Student: What is the target, and where does the binder sit?

Tutor: It is a PAS domain S-box protein from an Actinomycetes bacterium, possibly just one domain of it. The site spans strands, loops and helices, mixing hydrophobic and charged side chains.

Student: The target sequence is: MTAAASRGEPMLQMTLLGEAVEHAPVGVFVFDEQGRYVAANAYACEQLGYTRDELLELRIGELAVSKPEALQEYERVVKGEDTDGVTQARRKDGSVVELRFRARETTIAGMTFYIGIAWAEDAAS

The starting design, a 91-residue minibinder, is: SDELRREIEYLSERMSPPDLIQYLQPKLSVSEYLLRLYERKLKKAEEEEEEDDDDDDDEIEEEIAHYRHRIRALKEEIEILEEAIRRLEAQ

Here is the predicted structure of the unmutated complex.
């Protein structure tokens, strides 16, 4: 490893973080301005019972029990109000999970995207 | 875009060529992946428009325009990154 690589280690840290996030104990999603998913971690796939390829064909809110309500929650959070949203999502097997989520704007490849995290609410929390 | 060109110029005065190449190459890879993803989404949207052109024409047309716009932007980003890397490798 060169000294230049040591000063460039932010990229190695990003790679390490990406490997870790794949199996983080929360769903992690990236979606574009039209709400189409472009990334989802393994936890998101397992939590919802979909493959990654299946999730990447969806838009935000398509798995929600009530799409209009879910889109309202996403819009408020994405507009930078900095509040958690809550939605009920239907897994591929038909069961329902209540998900709390946060999302924020991010920039990838010079373009606007949004990163979201979603987790199941634990009553014993 | 012009913002990416300015960023590369700024960094080129503060980083060695090998360091800047290491910084830019992952960005190029991500842009290339996003380009392939949007090209697949565009192809699927165009096939749906041709096969079932009834109720959602305006929404599908907006989706296609969105993908084409993002594809053009990604191609520009890739060209800028490839050019910068080639110039740095020549140093």
């Amino acid at each position: 490893m060169t000294a230049a690589a040591s000063r460039g280690e932010p990229m190695l840290q990003m790679t390490l973080l990406g490997e870790a996030v794949e199996h983080a104990p929360v769903g992690v999603f990236v979606f574009d301005e039209q709400g189409r998913y472009v990334a989802a971690n393994a936890y998101a796939c397992e939590q919802l019972g979909y493959t990654r390829d299946e999730l990447l064909e969806l838009r935000i809110g398509e798995l929600a029990v009530s799409k209009p309500e879910a889109l309202q929650e996403y819009e408020r959070v994405v507009k930078g109000e900095d509040t958690d949203g809550v939605t009920q999502a239907r897994r591929k097997d038909g069961s329902v999970v209540e998900l709390r989520f946060r999302a924020r704007e991010t920039t990838i490849a010079g373009m606007t995207f949004y990163i979201g995290i979603a987790w199941a609410e634990d009553a014993a929390s | 875009s012009d913002e990416l060109r300015r960023e590369i110029e700024y960094l080129s005065e503060r980083m060695s060529p090998p360091d800047l190449i290491q910084y830019l190459q992952p960005k190029l890879s991500v842009s290339e992946y996003l380009l392939r993803l949007y090209e697949r989404k565009l192809k699927k949207a165009e096939e749906e428009e041709e096969e079932d052109d009834d109720d959602d024409d305006d929404e599908i047309e907006e989706e296609i325009a969105h993908y084409r716009h993002r594809i053009r932007a990604l191609k520009e980003e890739i060209e800028i990154l490839e050019e910068a890397i080639r110039r740095l490798e020549a140093q």

How do they meet?

Tutor: Mainly through the binder's second and third helices, which cover the target's Val38, Met111 and Phe113 and pair with its Glu33, Arg36, Glu57 and Arg59. Structures and outcomes here are computed, not measured. Each variant is compared with the reference, the best design so far.

Student: What does Y67D do?

Tutor: It is predicted to be advantageous and becomes the reference. On helix 3, Tyr67 hydrogen-bonds to the target's Arg36, whereas aspartate forms a salt bridge. Charge pairing probably explains the gain, although the binder's His66 and Arg70 also rearrange their contacts.

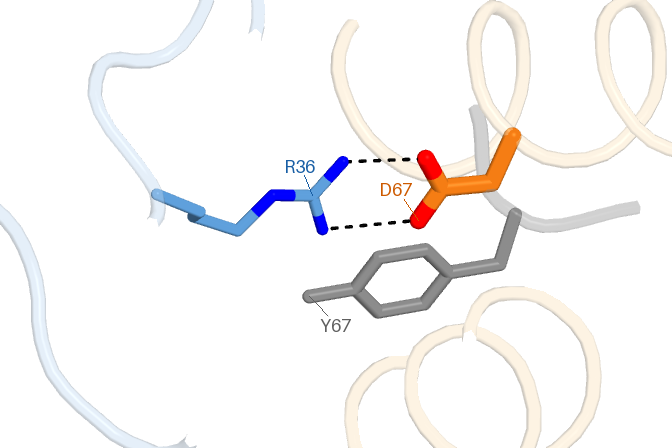
Y67D beside the target's Arg36, with the old side chain gray, the new one orange and target residues blue. Only one of the repeated predictions is pictured each time, with dashes for its possible hydrogen bonds; the discussion ignores those that don't recur across predictions.

Student: And Y10P/M15F?

Tutor: The pair is predicted to be neutral, so the reference stays. Neither position, in helix 1 and the following loop, touches the target steadily before or after.

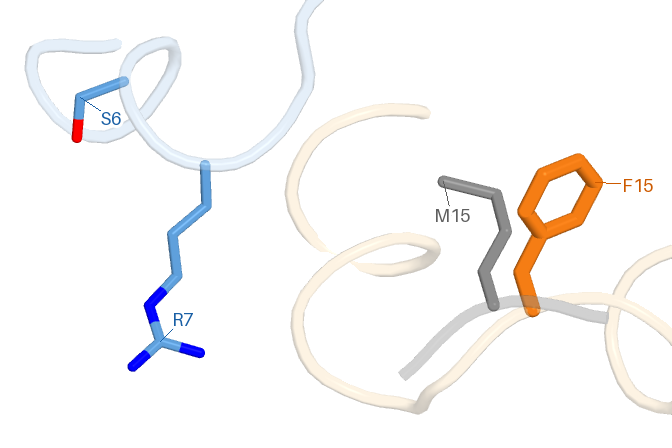
M15F with the target's Ser6 and Arg7.

Student: What about E77R?

Tutor: This substitution is predicted to be advantageous and is carried forward. Glu77 on helix 3 only grazes the target's Ala109, while arginine packs against it. The longer side chain may simply reach that loop better.

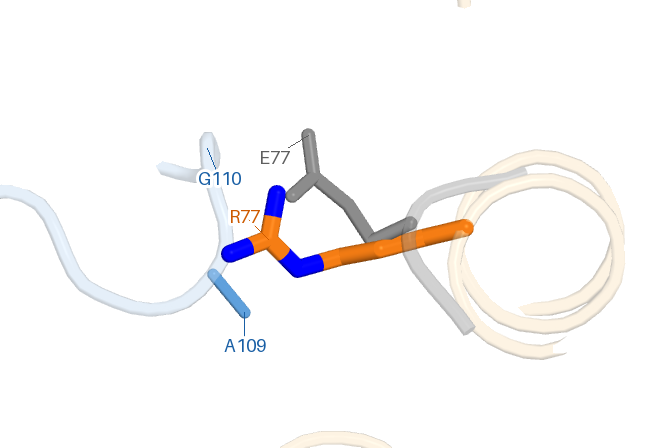
E77R with the target's Ala109 and Gly110.

Student: How does S31H/K41W fare?

Tutor: It is predicted to be advantageous, and both helix 2 substitutions join the reference. His31 packs against the target's Ala109, which serine only brushes. Lys41 hydrogen-bonds to the target's Leu56 backbone but lies near the like charge of Arg36; tryptophan removes that repulsion and covers Arg36 and Val38. Among other shifts, the binder's Tyr33, Arg70 and Arg77 gain hydrogen bonds to the target backbone. Either substitution could be responsible.

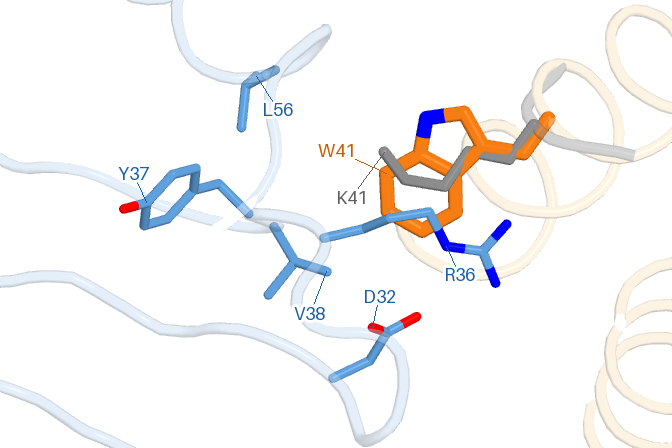
K41W among the target's Asp32, Arg36, Tyr37, Val38 and Leu56.

Student: What happens with Y33F?

Tutor: It is predicted to be tolerated, without displacing the reference. Removing this helix 2 hydroxyl costs a hydrogen bond to the target's Val38 backbone, leaving only light contact. The binder's Trp41 gains one to the target's Leu56 backbone, perhaps compensating.

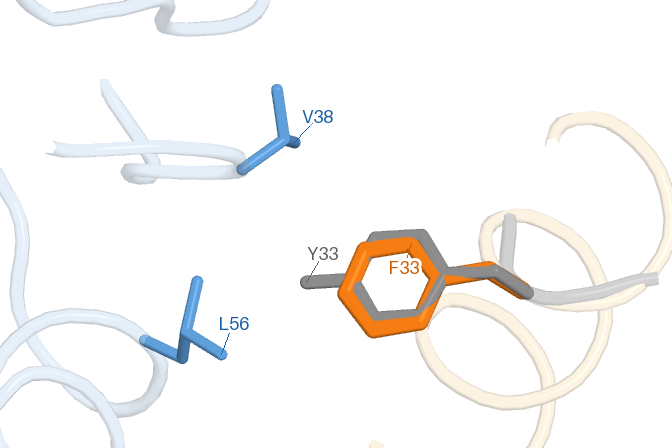
Y33F with the target's Val38 and Leu56.

Student: And Y23T?

Tutor: The prediction is neutral, and Tyr23 stays. Its ring on helix 2 rests on the target's Met11, while threonine makes no steady contact, so that packing seems dispensable.

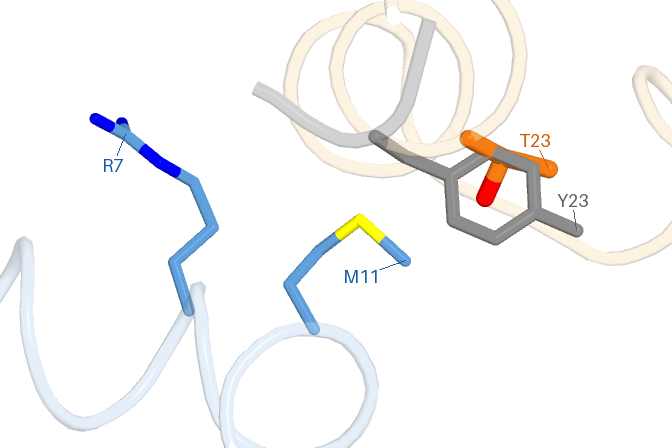
Y23T with the target's Arg7 and Met11.

Student: What does E9A/E59M do?

Tutor: It is predicted to be tolerated and is not kept. These positions on helices 1 and 3 lack steady target contact in either form. A new hydrogen bond from the binder's His66 to the target's Glu33 brings no evident gain.

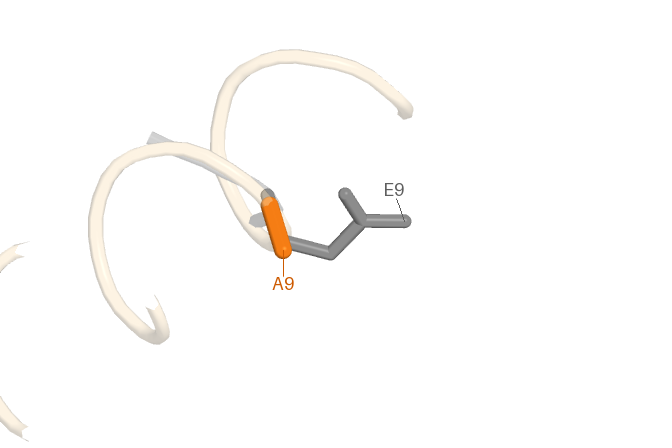
E9A, with no target residue close enough to draw.

Student: How about E63D?

Tutor: Predictions rate it neutral, leaving the reference unchanged. Glu63 on helix 3 forms salt bridges with the target's Arg36 and Arg59. The shorter aspartate keeps Arg59 and trades Arg36 for a hydrogen bond to Gln34, apparently an even exchange.

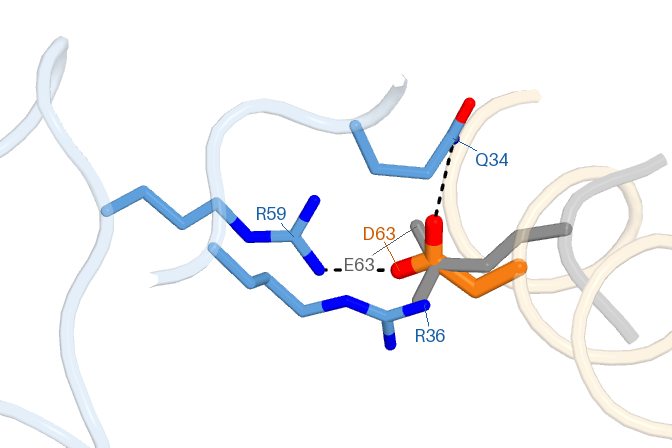
E63D with the target's Gln34, Arg36 and Arg59.

Student: And M15E?

Tutor: It is predicted to be tolerated, so methionine remains. Unlike methionine, glutamate at this loop position packs against the target's Ser6 and Arg7, but it forms no salt bridge.

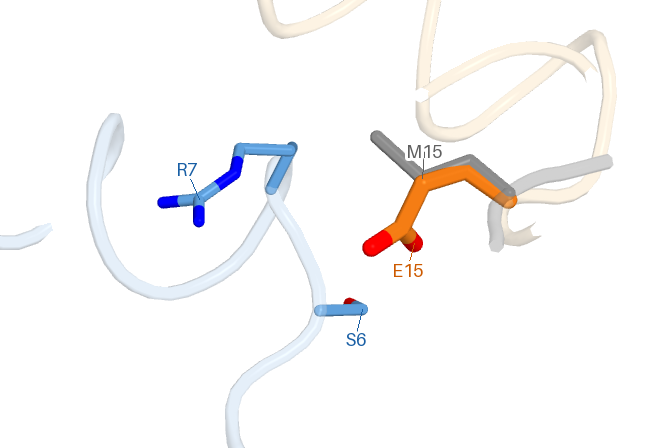
M15E with the target's Ser6 and Arg7.

Student: What comes of E61R/E63D?

Tutor: Together they are predicted to be neutral and are set aside. Position 61 on helix 3 stays clear of the target, and Asp63 makes the same trade as before. Even an added salt bridge from the binder's Glu59 to the target's Arg59 yields no advantage.

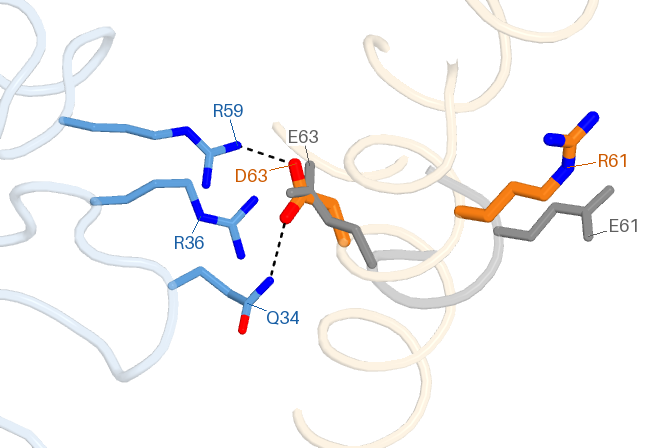
E61R/E63D with the target's Gln34, Arg36 and Arg59.

Student: What about P26L?

Tutor: Leucine is predicted to be tolerated but is not adopted. Pro26 on helix 2 packs against the target's Met11, whereas leucine only skims Met11 and Met14. Like Y23T, this suggests a peripheral patch.

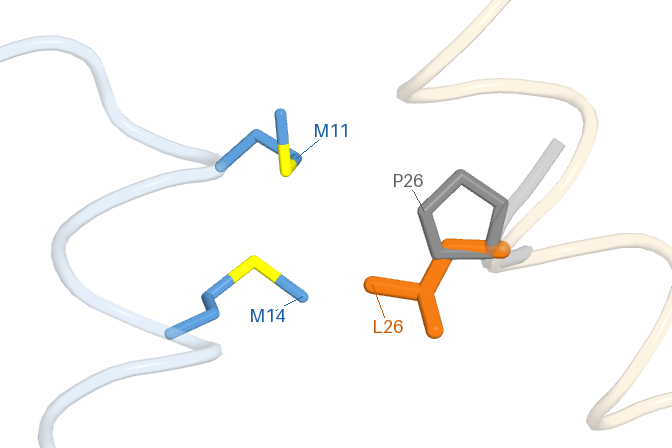
P26L with the target's Met11 and Met14.

Student: And R14A?

Tutor: The predicted effect is neutral, and the reference stands. Neither side chain at this helix 1 position contacts the target steadily.

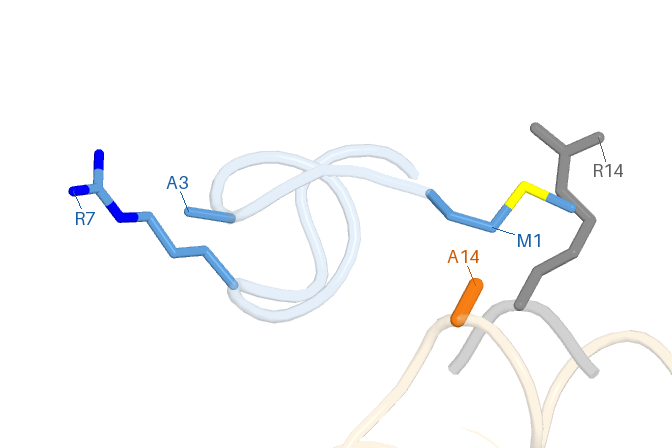
R14A with the target's Met1, Ala3 and Arg7.

Student: How does D19E fare?

Tutor: It is predicted to be tolerated, with no reason to keep it. The extra methylene on helix 2 turns a glancing touch on the target's Arg7 into packing, though without a salt bridge.

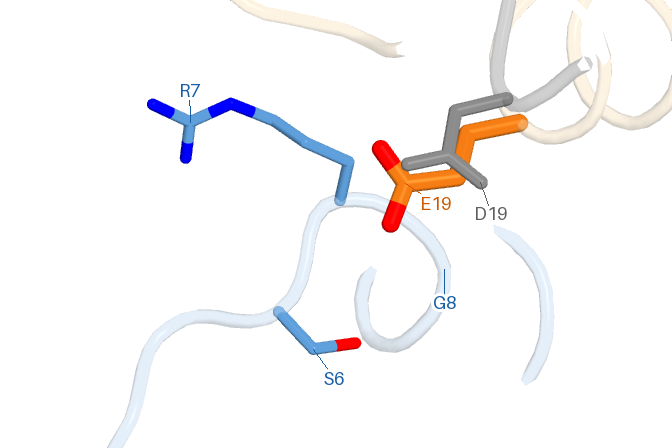
D19E with the target's Ser6, Arg7 and Gly8.

Student: What does S12I/E63D do?

Tutor: This pair is also predicted to be neutral and is dropped. Position 12 on helix 1 has no steady target contact either way, and Asp63 again engages the target's Gln34 and Arg59.

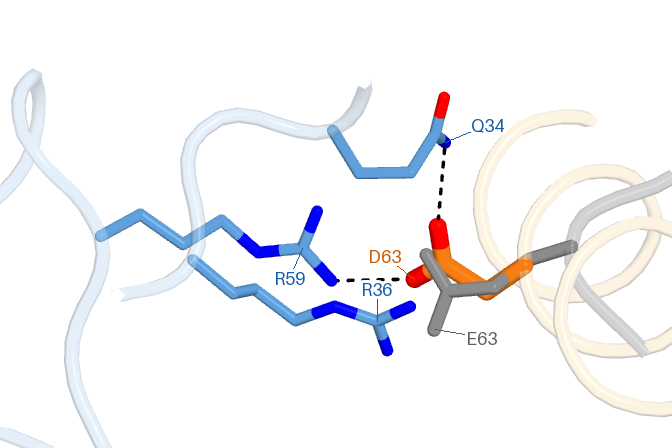
E63D with the target's Gln34, Arg36 and Arg59.

Student: And E49L/R70N?

Tutor: The variant is predicted to be tolerated, and the reference holds. Position 49 on helix 2 makes no steady contact. On helix 3, asparagine keeps Arg70's packing on the target's Met111 but loses its salt bridge to Glu33 and hydrogen bond to the Thr112 backbone. The binder's Tyr38 gains packing on Met111.

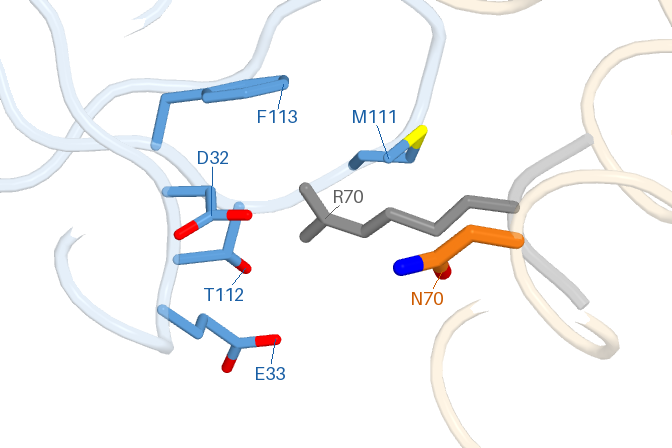
R70N among the target's Asp32, Glu33, Met111, Thr112 and Phe113.

Student: What about L37W?

Tutor: It is predicted to be neutral, so leucine stays. Leu37 on helix 2 packs on the target's Val38; tryptophan also reaches Asp32, Arg36 and Tyr37, hydrogen-bonding to the Tyr37 backbone. However, the binder's Trp41 loses its packing on Val38, and its Tyr38 no longer packs on Asp32. The large rings may compete for one surface.

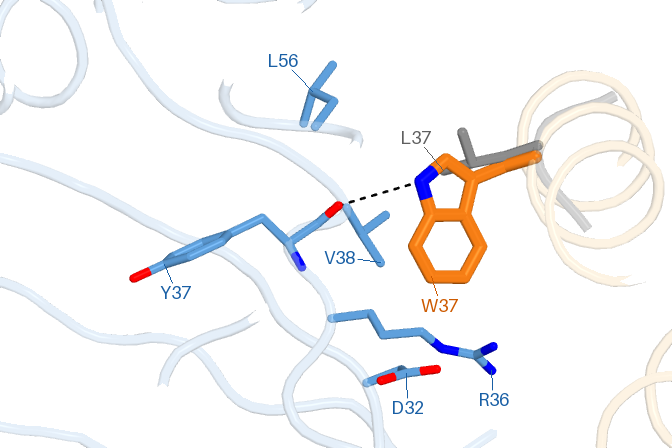
L37W among the target's Asp32, Arg36, Tyr37, Val38 and Leu56.

Student: And R70N alone?

Tutor: It too is predicted to be tolerated and is not retained. The same polar links disappear, so Leu49 is not needed to offset their loss. The binder's Tyr38 again packs on the target's Met111, which may make up the difference.

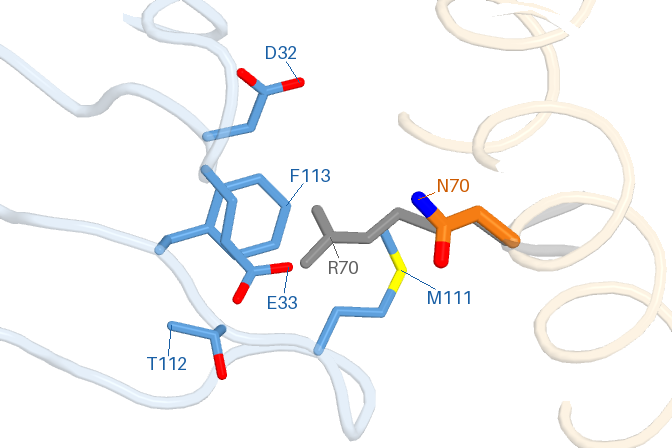
R70N among the target's Asp32, Glu33, Met111, Thr112 and Phe113.

Student: What happens with H66N?

Tutor: A neutral outcome is predicted, and histidine stays. His66 on helix 3 merely brushes the target's Glu33, Gln34 and Arg36, and asparagine brushes only Gln34, so there is probably little to lose.

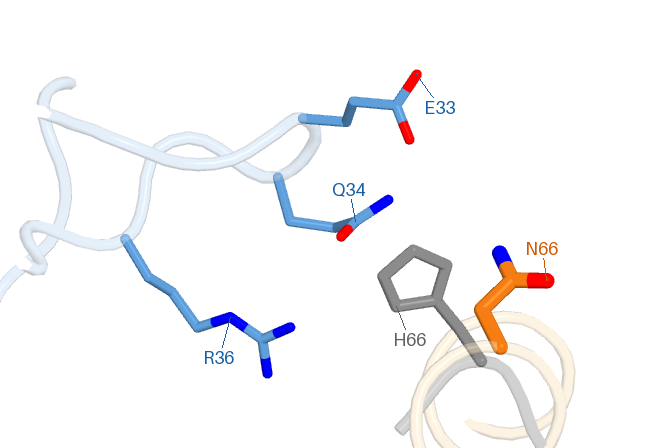
H66N with the target's Glu33, Gln34 and Arg36.

Student: And R40S?

Tutor: Serine is predicted to be tolerated but is not carried forward. It removes a salt bridge from helix 2 to the target's Glu57. The binder's Lys44 also pairs with Glu57, which may make Arg40 redundant.

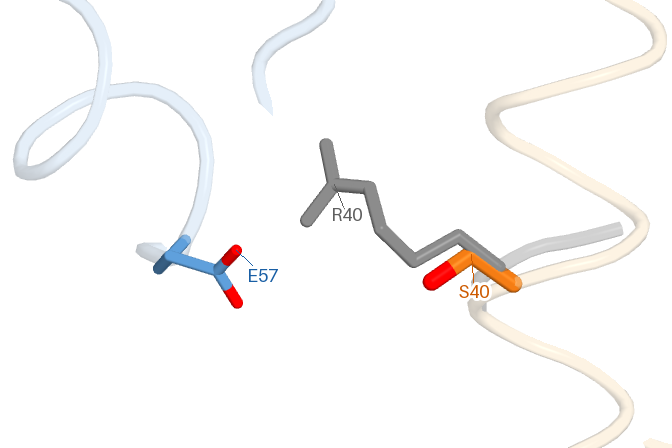
R40S with the target's Glu57.

Student: Which design is best overall?

Tutor: The one carrying S31H/K41W/Y67D/E77R. It is predicted to be far better than the start, with a confidently modelled interface.

Its sequence is: SDELRREIEYLSERMSPPDLIQYLQPKLSVHEYLLRLYERWLKKAEEEEEEDDDDDDDEIEEEIAHDRHRIRALKERIEILEEAIRRLEAQ

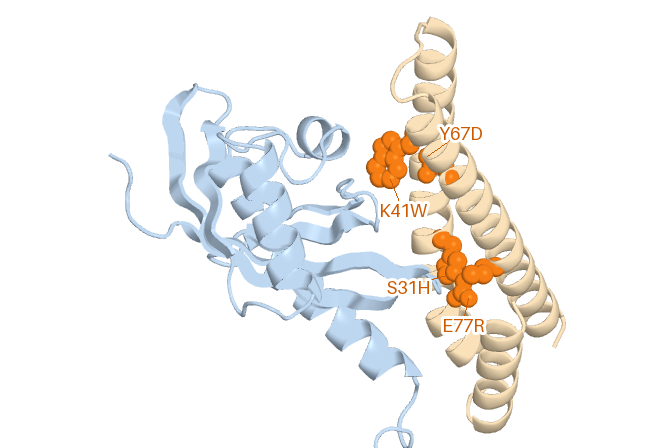
The whole final complex, with the target pale blue, the binder pale orange and side chains that differ from the start as orange spheres.

Student: So what does this target want from a binder?

Tutor: The predictions favor acids at binder positions 63 and 67, facing the target's Arg36 and Arg59, and a long side chain such as Arg77 reaching Ala109. They also favor His31 and Trp41 as a pair, against Ala109 and the Arg36 and Val38 surface.

The binder's Leu34, Leu37 and Leu74 supply hydrophobic packing on the target's Val38, Phe113 and Met111, while Tyr38 hydrogen-bonds to Asp32 and Lys44 pairs with Glu57. Of these, only Leu37 is varied, so their importance is inferred from contacts.

It seems best to avoid a positive charge at binder position 41, beside the target's Arg36. Extra bulk at 37 brings no predicted gain, nor do the substitutions in helix 1 or near the target's Arg7 and Met11. The polar links of the binder's Tyr33, Arg40 and Arg70 each appear dispensable, though losing them together is untested.